Substitutions in a minibinder against a Flavobacteriaceae GxxExxY protein

The binder covers a patch of its target, a GxxExxY protein from Flavobacteriaceae, made up of one face of a helix, a neighbouring strand and several loops. The patch mixes nonpolar, polar and charged side chains, and the binder is a helical chain of 88 residues.

Target sequence: MTQALNIIKEFDIFLEQEVITNGIELCNEAGLQFQLGLFLKLKYPDIKIEFERNINSIGINKTKGVYHKSVVDILIDQKIAIEIKFPTKGAYPKRTYQAIQDVCFLEILKKEKNIEGYAIFITPLFLFFDNSKKSDGIYKYLRKEKRIYKVDKCDVKPFMSKGLKELDICDSYPFELRELTNNNIKYYYYIIKI

Starting binder sequence: GRRRTRRFRRRLRRLSRAEDDVDVEAAIRLLMKIFFYFLDNADVFDDDDDAEELVALLFRLLFRYVTSSGNYSRYREFMSEFRRRRRR

The predicted pose of the binder on its target:
Amino acid sequence: MTQALNIIKEFDIFLEQEVITNGIELCNEAGLQFQLGLFLKLKYPDIKIEFERNINSIGINKTKGVYHKSVVDILIDQKIAIEIKFPTKGAYPKRTYQAIQDVCFLEILKKEKNIEGYAIFITPLFLFFDNSKKSDGIYKYLRKEKRIYKVDKCDVKPFMSKGLKELDICDSYPFELRELTNNNIKYYYYIIKI
Amino acid sequence: GRRRTRRFRRRLRRLSRAEDDVDVEAAIRLLMKIFFYFLDNADVFDDDDDAEELVALLFRLLFRYVTSSGNYSRYREFMSEFRRRRRR
């Protein structure tokens, strides 16, 4: 692709232009996913955007374990994948784990098909990142270390009965927490490139 | 819940098959109705395979209509009305 698409920059522009300037309401994850895809298509008319594309249809066979996720939120030219989490309610260990699962999933897409992956996490709930609260186990990734990497059994031990388990992530992904205020609601977000 | 999800999916499948007979205004009204239902009820769809299929179908159809033939301005009108209703 001769035109480099910088998803980190485009997401910041999307938030500023569409959410703040044009008043598009951040309602939930599905809305955010669609509106981001639409923003990218209108700005870059030649890209091909697919929502919820099944990984089997792009030649990746579903396997047991880490491959519980079967679709890509946004796939661009079958070369860029974007996964979005936008929790607006509690269940902090589960939602943190799901954010880490996205990174694991995107690593697999990169290894299998050389797809450039981006994991977006945005929330109005600062508690996801609050190091003054419980910061061990599964909480350490977002609250203490601000870094996503391999999840060991000891990190999920209290939650294994709820389906949380080890995640084999090869690399380590630090993130910088960013902020956005819209309609007197503060949102906290990060973007990780795989 | 699940009964409404299955009903919406059935309606979208009919819309997907109704190529040359499509009333464009009726189509975008149905698509936006289902989209607003998702915007208001996102938690209902967690861990629901039927909802995942509905989202995929909805986004494919809505994206096609919104990005074609000047329909973006109509989409913006629906979104503006949705925002007004939520703020009241």
């Amino acid at each position: 692709m001769t035109q480099a698409l910088n998803i980190i920059k485009e997401f910041d522009i999307f938030l500023e232009q569409e959410v703040i300037t044009n008043g598009i309401e951040l309602c939930n994850e599905a809305g955010l996913q669609f509106q981001l895809g639409l923003f990218l298509k209108l700005k870059y008319p030649d890209i091909k955007i697919e929502f919820e594309r099944n990984i089997n249809s792009i030649g990746i066979n579903k396997t047991k374990g880490v491959y519980h996720k079967s679709v890509v939120d946004i796939l661009i030219d079958q070369k860029i994948a974007i996964e979005i989490k936008f929790p607006t309610k509690g269940a902090y260990p589960k939602r943190t784990y799901q954010a880490i699962q996205d990174v694991c999933f995107l690593e697999i897409l990169k290894k299998e098909k050389n797809i450039e992956g981006y994991a977006i996490f945005i929330t109005p709930l600062f508690l996801f990142f609050d190091n003054s609260k419980k910061s061990d186990g599964i909480y350490k990734y977002l609250r203490k270390e601000k870094r996503i990497y391999k999840v060991d059994k000891c990190d999920v031990k209290p939650f294994m009965s709820k389906g949380l388990k080890e995640l084999d992530i090869c690399d380590s992904y630090p993130f910088e927490l960013r902020e956005l205020t819209n309609n007197n609601i503060k949102y906290y977000y990060y973007i990780i490139k795989i | 819940g699940r009964r409404r999800t299955r009903r919406f999916r059935r309606r979208l499948r009919r819309l997907s098959r109704a190529e040359d007979d499509v009333d464009v205004e009726a189509a975008i009204r149905l698509l936006m109705k289902i989209f607003f239902y998702f915007l208001d009820n996102a938690d209902v769809f967690d861990d629901d395979d039927d909802a995942e299929e509905l989202v995929a179908l909805l986004f494919r159809l809505l994206f096609r209509y919104v990005t074609s033939s000047g329909n973006y301005s109509r989409y913006r009108e629906f979104m503006s009305e949705f925002r007004r209703r939520r703020r009241r």

All structures and binding effects here come from computation, not experiment. Each mutant is compared with the baseline, the best design up to that point.

1. Q: True or false: the V55L mutant is predicted to bind less tightly than the starting design. A: False; it is predicted to bind more tightly, and V55L enters the baseline. Val55, in the binder's third helix, rests against target Glu52, while leucine lightly touches both Glu52 and Ala30. Binder Arg86 also loses contact with target Cys27. Leucine's longer reach may help, though such light contacts do not fully explain the gain.

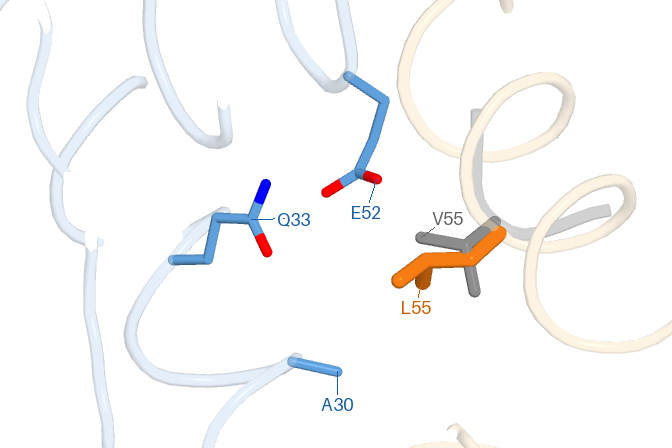
V55L, with the old side chain in gray, the new one in orange, and target Ala30, Gln33 and Glu52 in blue. Only one of the repeated predictions is pictured each time, with dashes for its possible hydrogen bonds; a bond that most other predictions lack is treated as absent in the text.

2. Q: True or false: M79Y weakens predicted binding. A: True, and by a wide margin. Met79, in the binder's fourth helix, only grazes target Gln35. Tyrosine lies against target Ile24 and hydrogen-bonds to the backbone of Glu25. These added contacts do not explain the loss, though the rigid ring may be hard to accommodate.

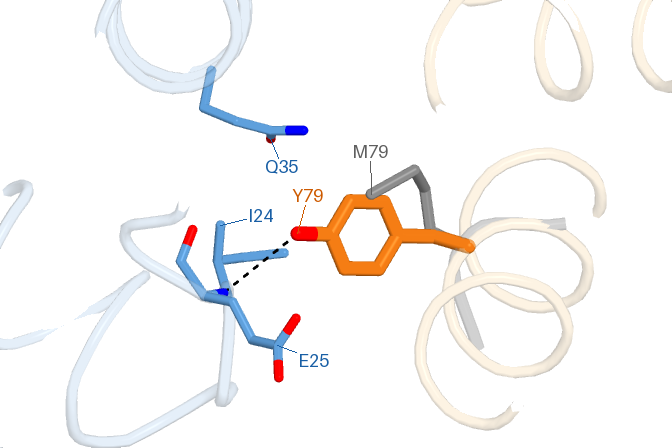
M79Y with target Ile24, Glu25 and Gln35.

3. Q: If the F35L mutant were built, would it be expected to bind better than the baseline? A: Probably not; it would fall far short. Phe35, in the binder's second helix, covers target Gly31 and Phe34. With leucine, the binder cannot be placed reliably. Glycine has no side chain, so it probably leaves a hollow that a broad ring fills better than leucine does.

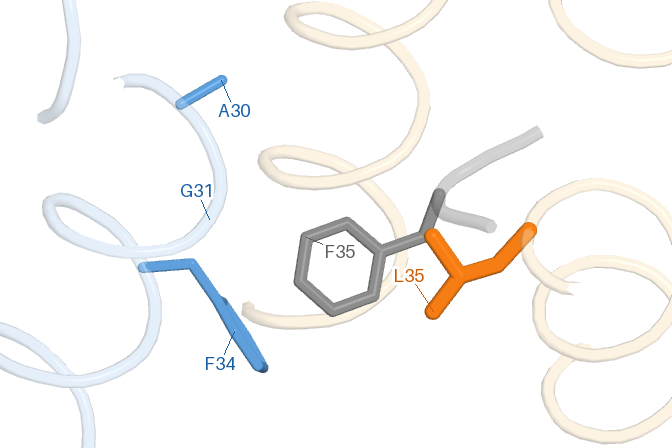
F35L with target Ala30, Gly31 and Phe34.

4. Q: Is the F59M mutant modelled to bind more tightly than the baseline? A: No; modelled binding is far weaker. Phe59, in the binder's third helix, nestles among target Ala30, Gln33, Phe34 and Phe51, spanning helix and strand. Methionine keeps only Gln33 and Phe51. Binder Phe63 picks up target Gly37, but binder Phe38 loses its backbone hydrogen bond to target Asn28. A slim, flexible chain seems a poor replacement for the ring.

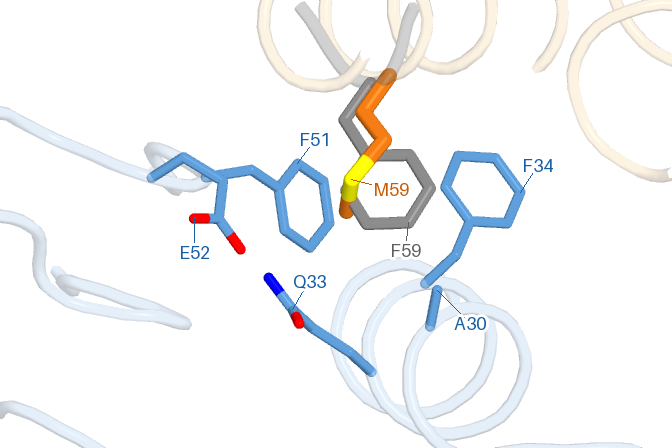
F59M with target Ala30, Gln33, Phe34 and Phe51.

5. Q: Does L55A reduce the binder's predicted affinity? A: Yes, sharply. Binder Leu55 brushes target Ala30 and Glu52, whereas alanine makes no lasting contact. Given leucine's advantage over valine, this suggests that the position needs enough length to reach the target.

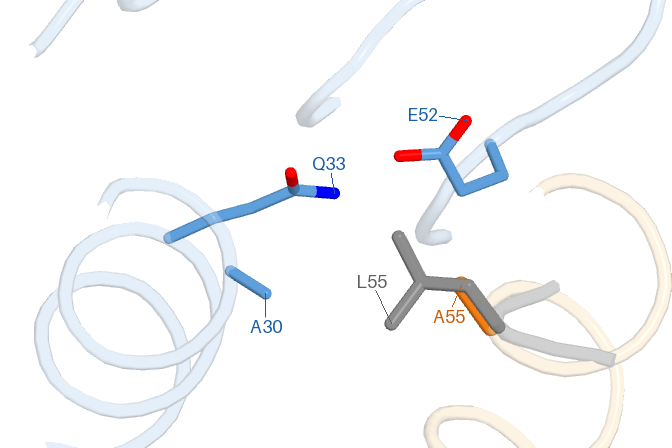
L55A with target Ala30, Gln33 and Glu52.

6. Q: In computed binding, is Y75F an improvement or a regression? A: Neither; it is on par, and the baseline keeps tyrosine. Tyr75, in the binder's fourth helix, lies against target Phe34 and Leu38 and hydrogen-bonds to Gln35. Phenylalanine gives up that bond but retains both nonpolar contacts, so the hydroxyl appears dispensable.

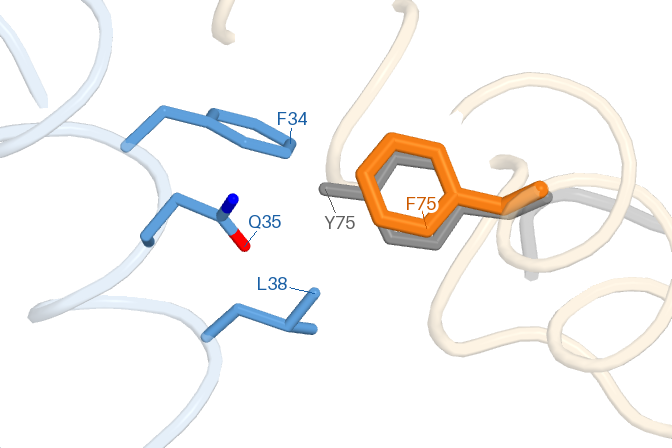
Y75F with target Phe34, Gln35 and Leu38.

7. Q: True or false: the V66T mutant is expected to bind less tightly than the baseline. A: True, its expected binding is weaker. Val66, in the binder's third helix, presses on target Leu38. Threonine only skims Leu38 and Phe34, and the binder shifts on the target. The two side chains have similar shapes, so the likely cost is putting a hydroxyl against a nonpolar surface.

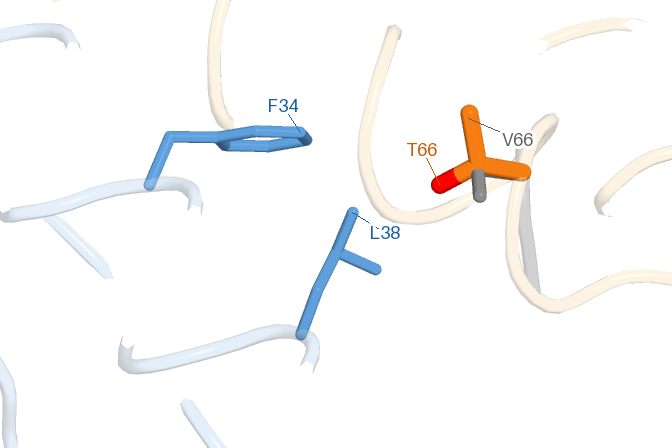
V66T with target Phe34 and Leu38.

8. Q: True or false: R86N makes for a weaker predicted binder. A: False; predicted binding hardly shifts, and the baseline stands. Arg86, in the binder's fourth helix, forms a salt bridge with target Glu25, while asparagine has no regular partner. Near the end of the chain, this charge pair may be too exposed to water to add much.

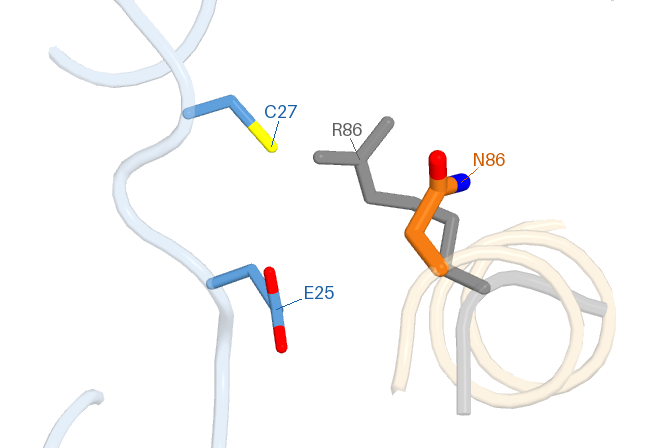
R86N with target Glu25 and Cys27.

9. Q: Once built, would the F59Y mutant be expected to beat the baseline at binding? A: Probably not; it would trail badly. Binder Phe59 fits between the target's helix and strand, but tyrosine yields no dependable binding arrangement. Its hydroxyl may find neither room nor a hydrogen-bond partner near target Phe34 and Phe51.

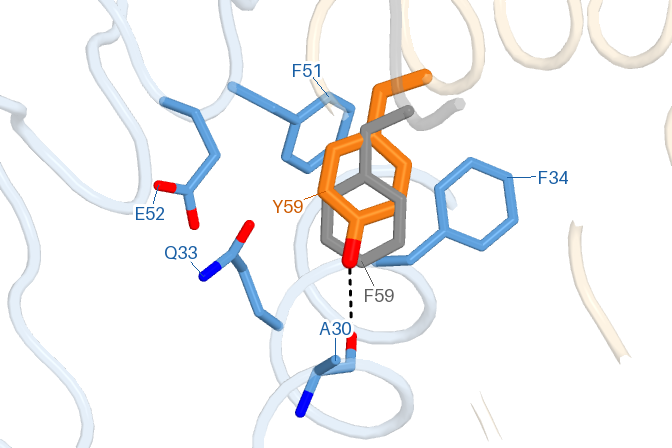
F59Y with target Ala30, Gln33, Phe34 and Phe51.

10. Q: Is the F82L mutant predicted to hold the target more tightly than the baseline does? A: No; predicted binding is much weaker. Phe82, in the binder's fourth helix, makes only glancing contact with target Cys27, yet leucine leaves the binder's placement uncertain. That contact cannot account for so large an effect. The ring may instead support the binder's own fold.

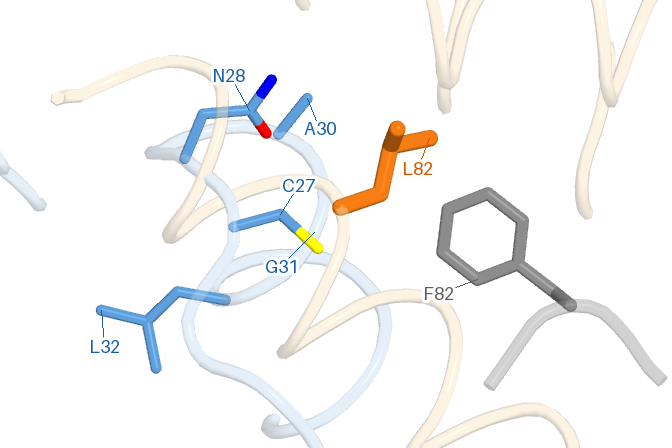
F82L, with the mutant laid onto the baseline's pose, beside target Cys27, Asn28 and Gly31.

11. Q: Does L55Y lower the computed affinity? A: Yes, greatly. Binder Leu55 lightly meets target Ala30 and Glu52, whereas tyrosine settles against target Asn28. The ring may be too bulky for leucine's place, just as alanine seems too small.

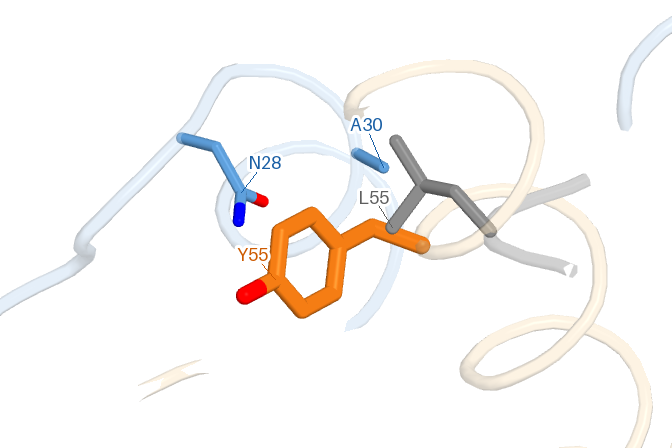
L55Y, with the old binder laid onto the new pose, beside target Asn28 and Ala30.

12. Q: For predicted binding, is Y72R a step forward or back? A: A large step back. Tyr72, in the binder's fourth helix, covers target Leu38 and Leu42, and arginine keeps only Leu42. A flexible, charged side chain is probably a poor cover for these nonpolar residues.

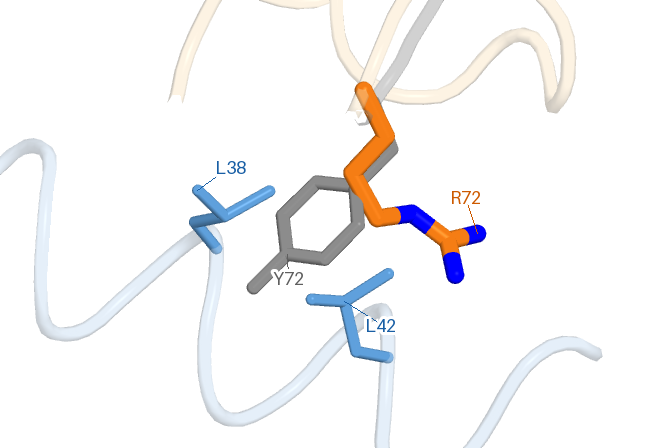
Y72R with target Leu38 and Leu42.

13. Q: True or false: the F59T mutant is modelled to bind less tightly than the baseline. A: True, far less tightly. With threonine, no well-defined complex emerges. This small, polar residue presumably cannot stretch from target Ala30 and Phe34 across to Phe51 as binder Phe59 does.

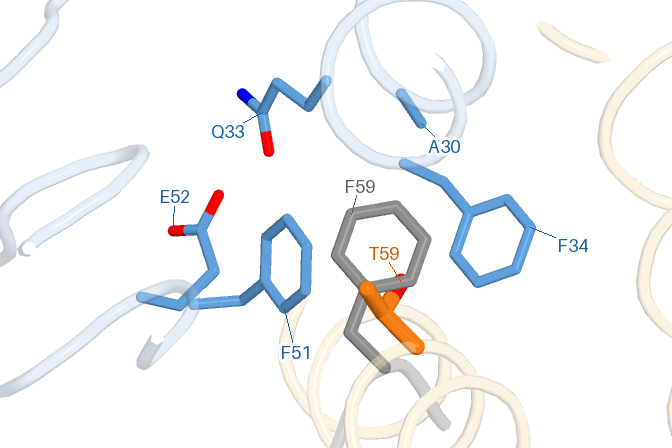
F59T with target Ala30, Gln33, Phe34 and Phe51.

14. Q: True or false: Y75E weakens the expected binding. A: True, severely. Glutamate replaces the binder ring that rests on target Phe34 and Leu38, and the bound position becomes unclear. Since phenylalanine is tolerated here, the likely cause is losing the ring, adding a charge beside nonpolar residues, or both.

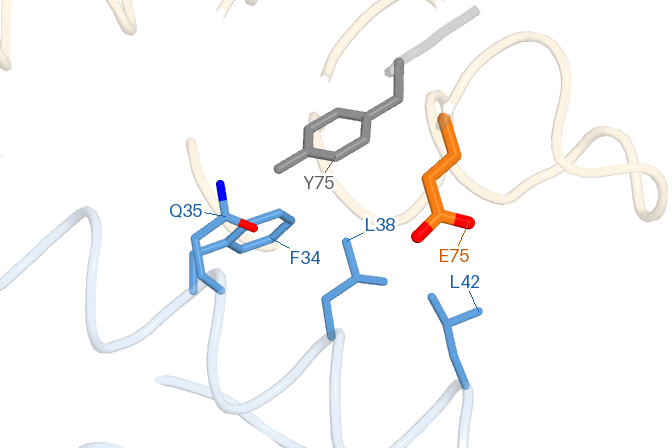
Y75E, with the mutant laid onto the baseline's pose, beside target Phe34, Gln35, Leu38 and Leu42.

15. Q: If the E52R mutant were made, would it be expected to bind better than the baseline? A: Most likely, yes, and E52R joins V55L in the baseline. The binder's Glu52, in its third helix, has no persistent target contact, though in the starting design it lies near the target's own Glu52. Arginine forms a salt bridge with that target glutamate, plausibly turning a repulsion into an attraction.

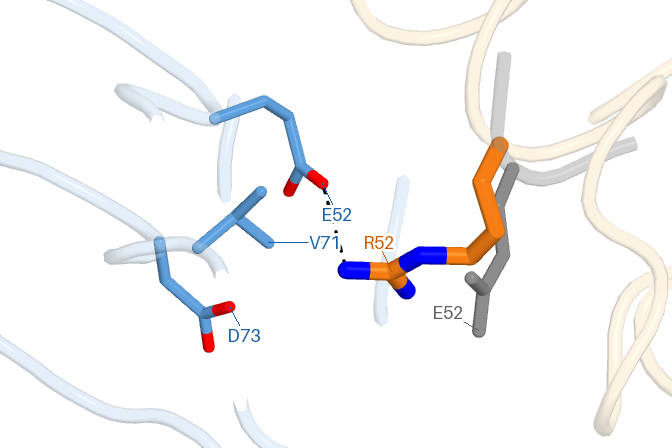
Binder substitution E52R with target Glu52, Val71 and Asp73.

16. Q: Is the R2K mutant computed to bind more tightly than the new baseline? A: No; computed binding is essentially unchanged, and the substitution is not kept. Neither arginine nor lysine engages the target from this spot in the binder's first helix, and the charge is conserved. Binder Phe45 gains contact with target Ala30, to no evident benefit.

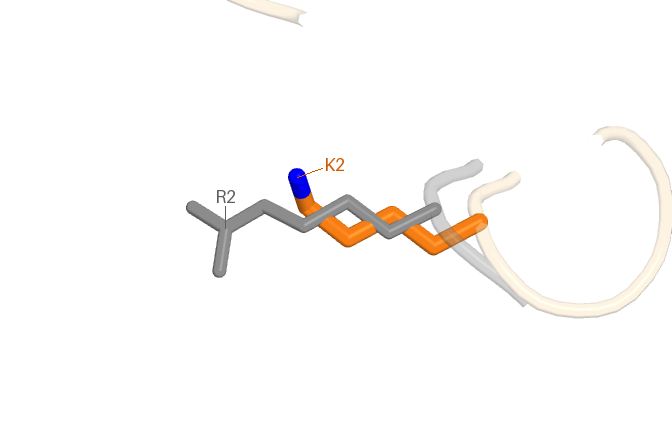
R2K, with no target residue near enough to draw.

17. Q: With E52R in place, does F59M reduce the predicted affinity? A: Yes, steeply once again. Methionine keeps target Gln33, Phe34 and Phe51 but trades Ala30 for Glu52. Binder Phe63 and Thr67 gain contacts with target Gly37 and Lys41 respectively, while binder Asp46 loses its salt bridge to target Arg95. New contacts apparently do not make up for the fit of the ring.

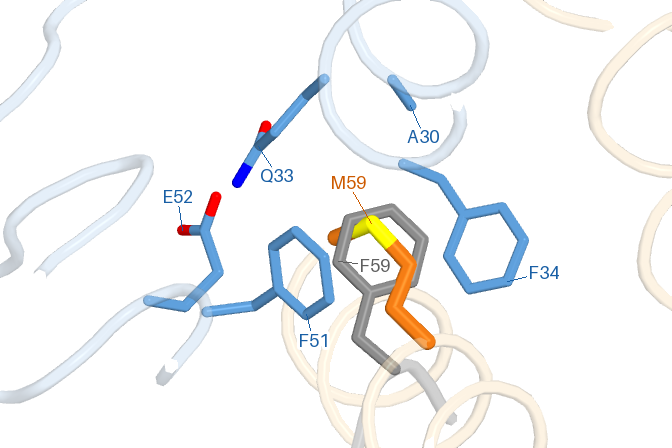
F59M in the E52R background, with target Ala30, Gln33, Phe34, Phe51 and Glu52.

The best design overall is V55L/E52R. It is predicted to bind far better than the starting design, and its interface is modelled with confidence.

Final binder sequence: GRRRTRRFRRRLRRLSRAEDDVDVEAAIRLLMKIFFYFLDNADVFDDDDDARELLALLFRLLFRYVTSSGNYSRYREFMSEFRRRRRR

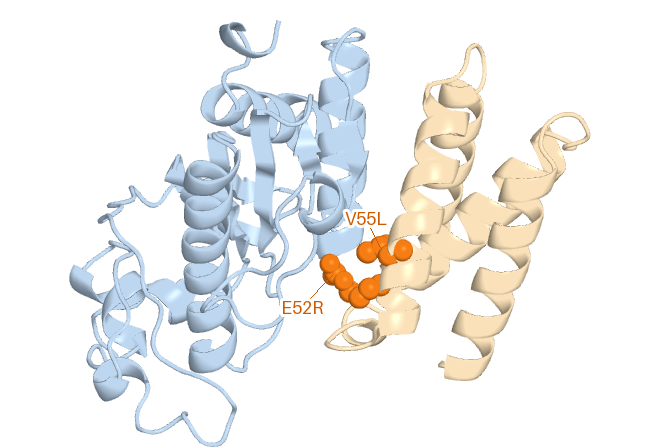
The whole final complex, with the target in pale blue, the binder in pale orange and the V55L/E52R side chains as orange spheres.

The predictions favor a binder that covers the target's helix and adjoining strand with aromatic rings. Binder Phe35 lies over target Gly31 and Phe34, Tyr72 covers target Leu38 and Leu42, and either tyrosine or phenylalanine serves at binder position 75. Position 59 prefers phenylalanine to methionine, tyrosine or threonine, and Phe82 matters despite little direct contact. Binder Phe63 also makes broad contact, but no mutant tests it.

Around these rings, the predictions favor a medium-sized leucine at binder position 55, a nonpolar valine at 66, and a positive arginine at 52 facing target Glu52. Positions 2 and 86 tolerate the substitutions tried. The changes to avoid are removing these rings, placing hydroxyls or charges against the nonpolar patch, shrinking position 55, and putting a bulky tyrosine at 55 or 79.